Shaping a minibinder against a DUF4258 domain

The binder covered a stretch of beta strands and adjoining loops on a DUF4258 domain-containing protein from Bdellovibrionota. The strands presented valines, tyrosines and an isoleucine, interspersed with charged side chains, while a neighboring loop carried histidines. The binder was a 63-residue miniprotein with two helices. All structures and effects on binding described here were computed, and none was tested by experiment.

Target sequence: MKRREYTVDLTVNDIKITKVIVDPHYEEKHSASIDDELILNLVKFLDGNLFEADAVKEPYSYYVTEEISLDERRYKLVWLLEDDQIYIGVINAYRS

Starting binder sequence: GSEEEREEQENELRGFLMRMYMEFKQNTIRIFKEEGKSDEALQKELEELAEFWAAFMPALLNN

Backbone model:
């Protein structure tokens, strides 16, 4: 299965983000409680914020966002931005 | 960037990915115990997690 893409309308690090790309491999290895709908809701928490990269390997910047509260649970989101691109790549997401 | 900058970035990303793996593993253990799942179910999940991460980490380092 190829990576899944979703259209969004967010602003992250002052970049207008129009796409979220989700890697299908994490679904096969995570609990059934984390699906694409949940991941998209977690990504929406990034909207309107500025983040410092936790690691950089050009052309990618990698981020961890912790303590995302959704539906009375907390989550961690691991994501990336690519230089000069308008998408967010989701690497991993899990309950914390 | 220079070859030295590339190597430094690779080392930083490798450290970041290893930390994420270790944290995810620890969270999985905690959640399985909280939900009362068997030791056998946990061991199977940890084996699948290790296999996934072993394939995933090299792919990220080569992007």
């Amino acid at each position: 299965m190829k990576r899944r893409e979703y259209t969004v309308d967010l602003t992250v690090n002052d970049i207008k983000i129009t796409k979220v790309i989700v890697d299908p491999h994490y679904e096969e290895k995570h609990s059934a409680s984390i699906d694409d709908e949940l991941i998209l809701n977690l990504v929406k928490f990034l909207d309107g914020n500025l983040f410092e990269a936790d690691a950089v390997k050009e052309p990618y910047s990698y981020y961890v966002t912790e303590e995302i509260s959704l539906d009375e649970r907390r989550y961690k989101l691991v994501w990336l931005l690519e230089d000069d691109q308008i998408y967010i790549g989701v690497i991993n997401a899990y309950r914390s | 960037g220079s070859e030295e900058e590339r190597e430094e970035q690779e080392n930083e990303l490798r450290g970041f990915l290893m930390r994420m793996y270790m944290e995810f593993k620890q969270n999985t253990i905690r959640i399985f115990k909280e939900e009362g799942k068997s030791d056998e179910a946990l061991q199977k999940e940890l084996e699948e997690l290790a296999e996934f991460w072993a394939a995933f980490m090299p792919a990220l380092l080569n992007n």

In the starting model, the binder's first helix lay along the strands. Its L13 rested on target K57 and Y62, and its F16 sat among target D54, A55, Y62, V64 and V78. The second helix reached the histidine-bearing loop. Each mutant was compared with the baseline, meaning the best design up to that point, and all mutations were made in the binder.

The first mutation was E23D, in helix 1. The glutamate formed a salt bridge with target K76 but also lay near the negative charge of target E66. The mutant scored far above the start and became the baseline. Aspartate kept the salt bridge, packed against K76 and hydrogen bonded to target Y94, although binder N27 lost its contact with that tyrosine. Shortening the side chain by one methylene probably preserved the attraction while easing the repulsion from E66.

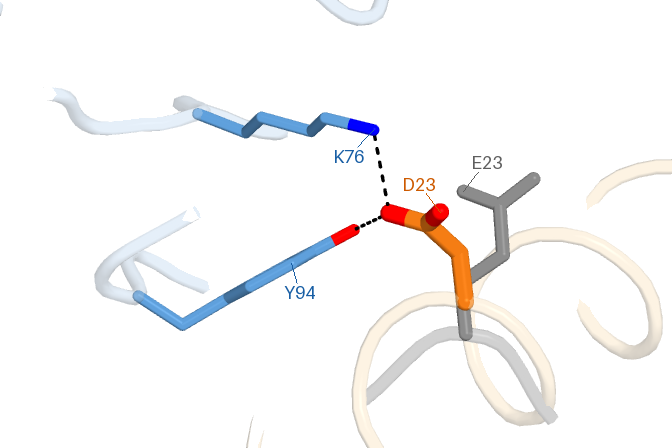
Binder mutation E23D is shown with the old side chain in gray, the new one in orange, and target K76 and Y94 in blue. Throughout, dashed lines are the polar contacts of just the one model drawn; the text counts only contacts that most of the models share.

E12L replaced a helix 1 glutamate that rested against target A55. Predicted binding was essentially unchanged, and the baseline stayed. Leucine only grazed A55, so its extra hydrophobicity apparently found little surface to bury.

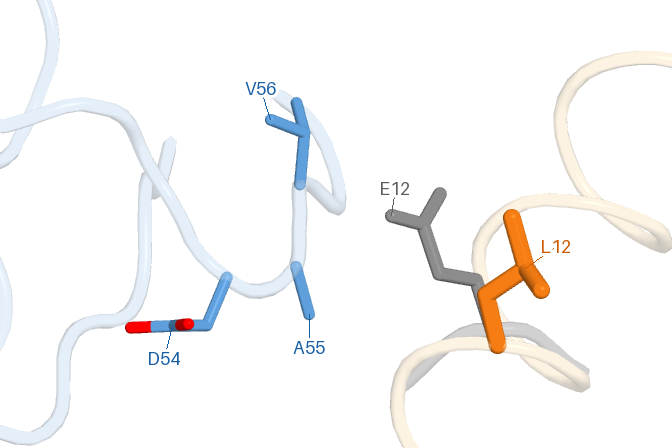
E12L is shown beside target D54, A55 and V56.

In E10W/N27S, both on helix 1, the glutamate had lightly touched target K57 and the asparagine had packed against target S96. The pair underperformed in silico and was dropped. Tryptophan lay against K57, while serine contacted target Y94 instead of S96. These contacts did not explain the decline or show which mutation caused it.

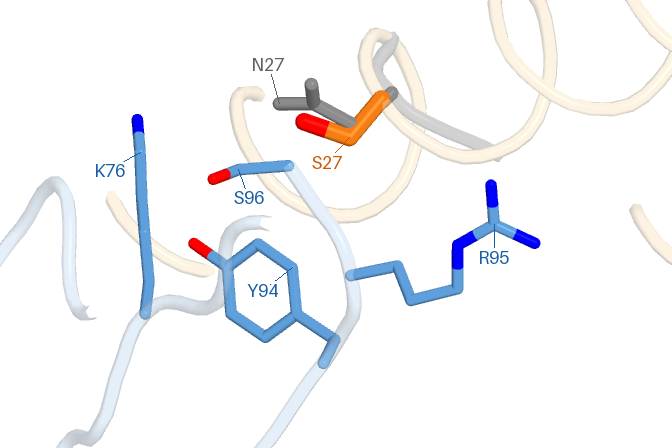
N27S appears with target K76, Y94, R95 and S96.

N27D put a negative charge on the same asparagine site next to target S96. It was predicted to destabilize the complex greatly and was not kept. The new aspartate still touched S96 and formed a salt bridge with target K76, but binder D23 lost its own bridge and packing there and ended up near target E66. The two binder carboxylates, a helical turn apart, seemed to compete for one lysine.

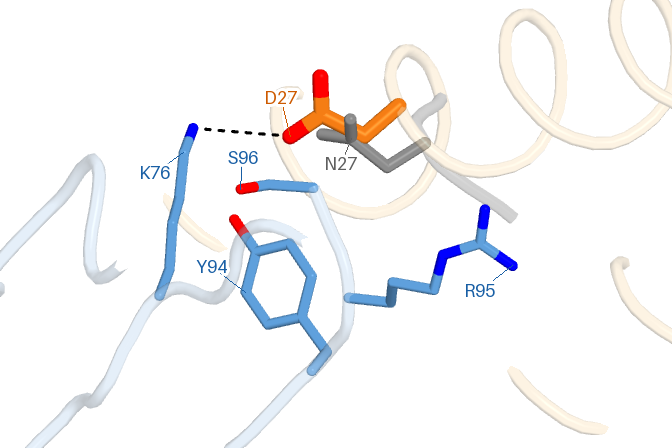
N27D is drawn among target K76, Y94, R95 and S96.

On helix 2, F52L removed a ring that contacted target H25, Y26, K29 and N92. The mutant scored level with the baseline, so phenylalanine remained. Leucine settled against target H25, K29 and H30, suggesting that an aliphatic side chain could cover this loop about as well as an aromatic one.

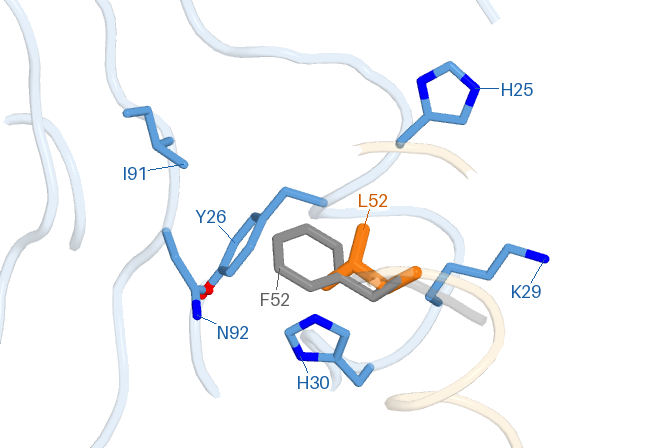
F52L is shown against target H25, Y26, K29, H30 and N92.

E12Y/F24L changed the glutamate beside target A55 and a helix 1 phenylalanine that lay on target H30, N92 and Y94. The combination was expected to reduce affinity and was set aside. Tyrosine kept the A55 contact, but leucine reached only Y94, and binder M20 shifted from target V64 toward N92 and Y94. Thinner packing at binder position 24 was a plausible cause, though the two mutations were not separated.

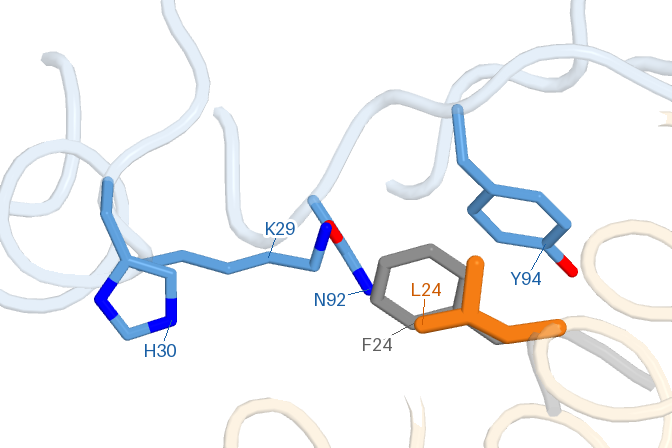
F24L appears with target K29, H30, N92 and Y94.

F24Q exchanged the same ring, on target H30, N92 and Y94, for an amide. This mutant outperformed the baseline in silico and replaced it, carrying E23D/F24Q forward. Glutamine gave up H30, stayed against Y94 and hydrogen bonded to N92. This partly polar patch probably suited a side chain that could both pack and pair with the target's amide.

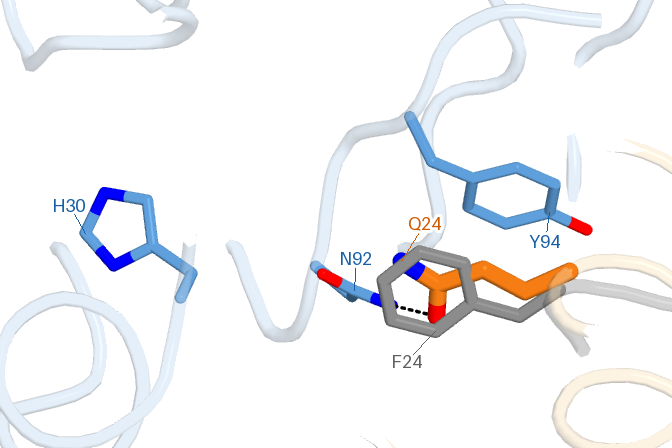
F24Q is drawn next to target H30, N92 and Y94.

F56Y added a hydroxyl to a helix 2 ring that touched target I91 and the target's own D23. It made no appreciable difference to predicted affinity and was not adopted. Tyrosine retained only the I91 contact, and its hydroxyl found no steady hydrogen bond to the target.

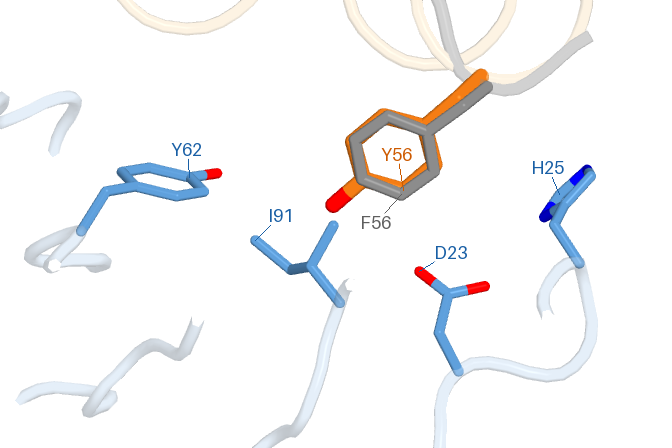
F56Y is shown with target D23, H25, Y62 and I91.

E12S shortened the glutamate lying against target A55. The mutant scored about the same as the baseline, which stood. Serine merely brushed target D54 and A55, implying that neither the charge nor the packing of the glutamate contributed much.

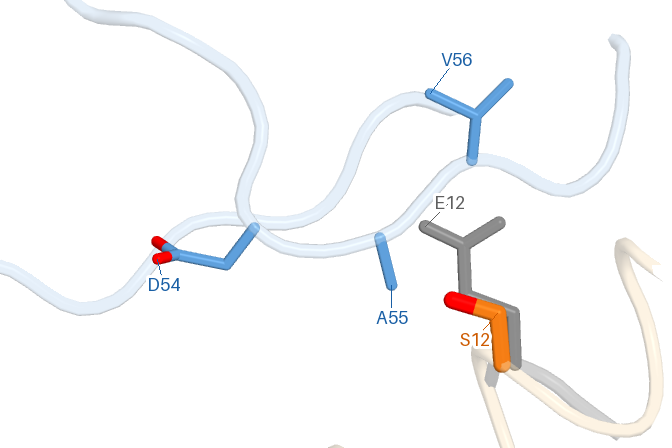
E12S appears beside target D54, A55 and V56.

M20F/D23Y placed two aromatic rings in the middle of helix 1. The methionine had packed against target V64 and V78, and the aspartate had engaged target K76 and Y94. The pair was predicted to diminish binding sharply and was discarded. The mutant could not be placed reliably on the target, so its contacts were unknown. Tyrosine could not have supplied the salt bridge, and the added bulk may have crowded the strands, but neither mutation could be blamed alone.

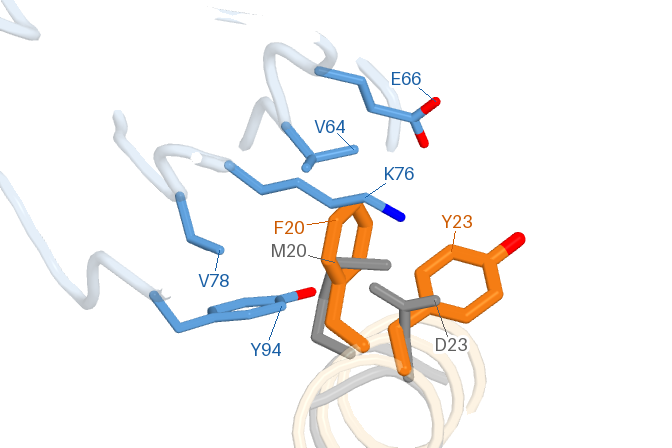
M20F/D23Y is laid onto the baseline's pose, with target V64, E66, K76, V78 and Y94.

E12W swapped the glutamate next to target A55 for the largest side chain. Computed binding held steady, and the baseline was retained. Tryptophan spread over target D54, A55 and V56 and hydrogen bonded to the D54 backbone. Additional contacts in a model evidently did not guarantee a gain.

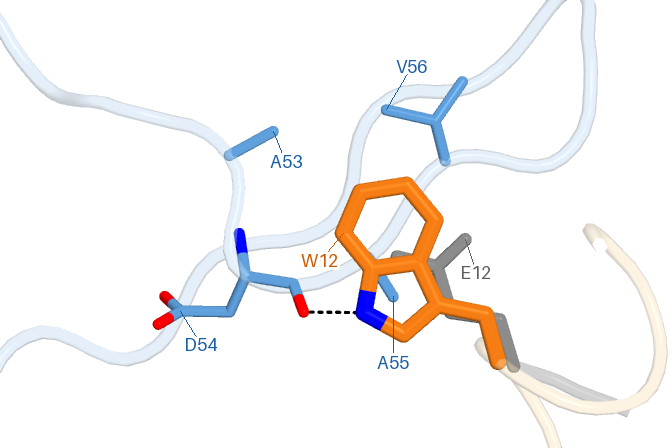
E12W is drawn with target A53, D54, A55 and V56.

E51D shortened a helix 2 glutamate that had no lasting contact with the target. The mutation was neutral in silico and was left out. Aspartate likewise stayed clear of the target, and a new hydrogen bond from binder R30 to the backbone of target S96 brought no evident benefit.

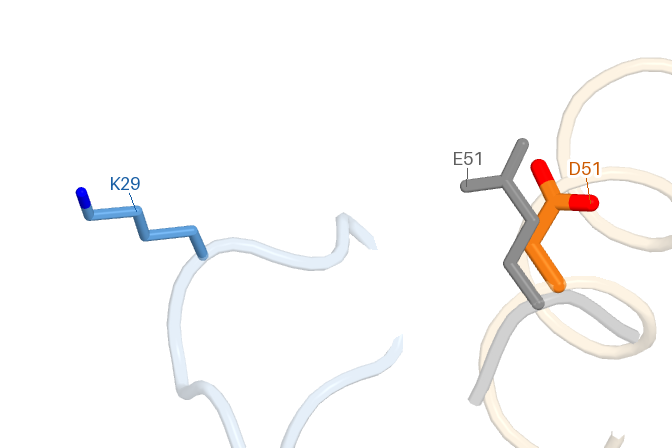
E51D is shown with target K29.

G1M/F56I altered the N-terminal glycine, which made no steady target contact, and the phenylalanine on target D23 and I91. Together they were predicted to boost binding strongly, and both joined the baseline. Methionine only skimmed target E58, while isoleucine packed against target D23 and H25. Elsewhere on helix 2, binder L60 came onto target I91, binder E48 gained packing and a hydrogen bond with target H30, and binder F52 left target K29. The smaller, branched side chain may have let this helix seat better, although no mutant separated its effect from that of G1M.

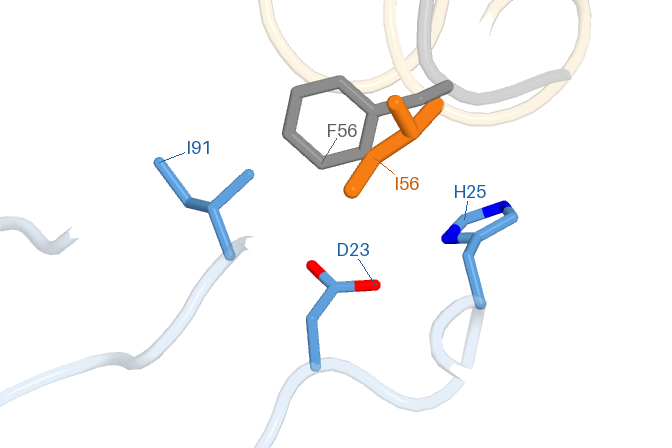
F56I appears among target D23, H25 and I91.

L49M replaced a helix 2 leucine in glancing contact with target H30. It scored on a par with the baseline and was not carried forward. Methionine made no lasting target contact, and binder E48 lost its hold on H30, while binder D23 and I31 gained packing on target Y94 and S96, respectively. Either these changes balanced out or the E48 interaction mattered little.

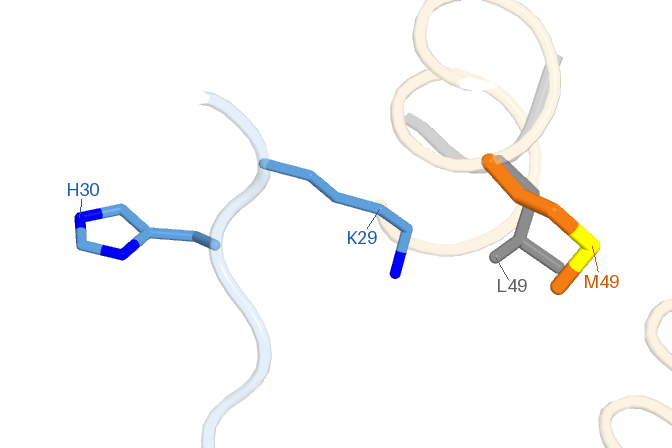
L49M is drawn near target K29 and H30.

E45W/F52N changed two helix 2 residues facing the target loop. The glutamate had hydrogen bonded to target H30, S31 and the A32 backbone, and the phenylalanine had covered target H25, Y26 and N92. The mutant scored below the baseline and was dropped. Both new side chains packed only against H30, and binder I56 lost target D23. The cost could have come from the missing hydrogen bonds, the reduced nonpolar cover, or both.

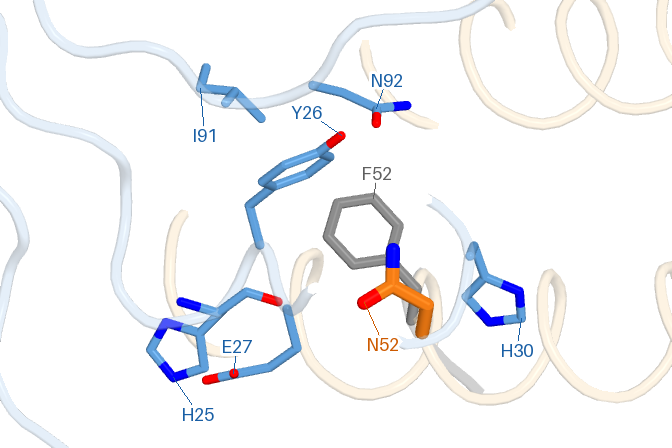
F52N is shown with target H25, Y26, H30 and N92.

In E35Q/L49H, the helix 1 glutamate had formed a salt bridge with target R95, and the leucine had just reached target H30. A large reduction in affinity was expected, so the baseline stayed. Glutamine scarcely met R95, and histidine hydrogen bonded to target E28. Binder F52 and I56 both left target H25, the former gaining target E27 and E28 and the latter trading target D23 for Y26. The lost charge pair and the rearranged loop contacts were each plausible causes.

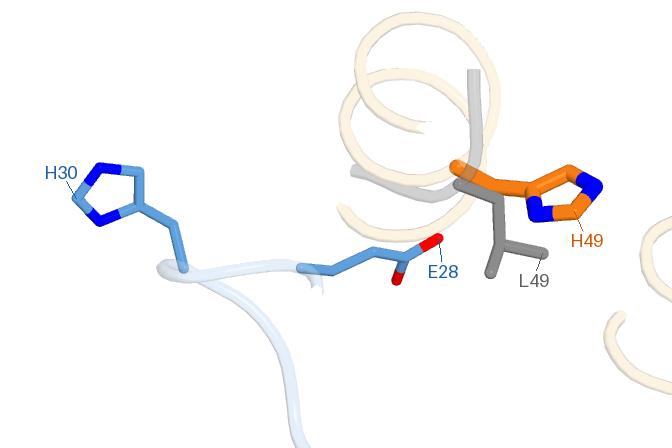
L49H appears beside target E28 and H30.

M20A/N63Q trimmed the methionine on target V64 and V78 and lengthened the C-terminal asparagine on target Y60. The predicted stability of the complex hardly moved, and neither mutation was kept. Alanine lost both valines and only brushed target Y94. Glutamine stayed on Y60, hydrogen bonded to target Y62 and made a backbone hydrogen bond to target K57. Gains at the terminus may have offset the lost packing, or both changes may have been minor.

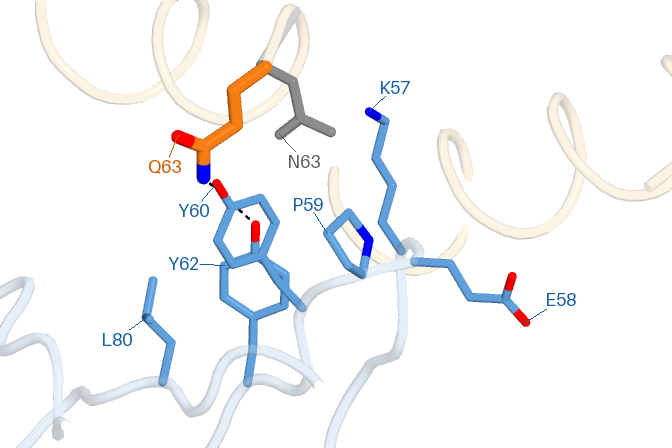
N63Q is drawn with target K57, Y60 and Y62.

The best design overall was G1M/E23D/F24Q/F56I, which scored far above the start and had a confidently modeled interface.

Final binder sequence: MSEEEREEQENELRGFLMRMYMDQKQNTIRIFKEEGKSDEALQKELEELAEFWAAIMPALLNN

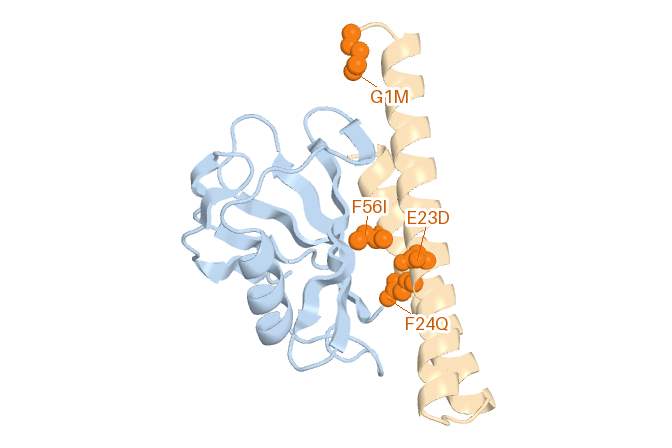
The final complex is shown with the target in pale blue, the binder in pale orange, and side chains that differ from the start as orange spheres.

On helix 1, the predictions favored a short acid at binder position 23 for target K76 and Y94, and a glutamine at 24 for target N92. These were the two gains traced to single mutations. Nonpolar binder L13 and F16 covered the strands around target Y62, though they were never varied, and binder E35 paired with target R95. Binder position 12 accepted small and large side chains alike.

On helix 2, the favored design offered hydrogen bonding from E45 to the target loop, a hydrophobic residue at 52, where leucine did about as well as phenylalanine, and isoleucine at 56 against target H25, with binder L60 on target I91. The evidence for binder E35, E45 and I56 came from paired mutations and was therefore less certain. The predictions argued against a second acid at binder position 27, aromatic rings at both 20 and 23, and combinations that gave up the salt bridge to target R95 or loosened the binder's cover of the histidine-bearing loop.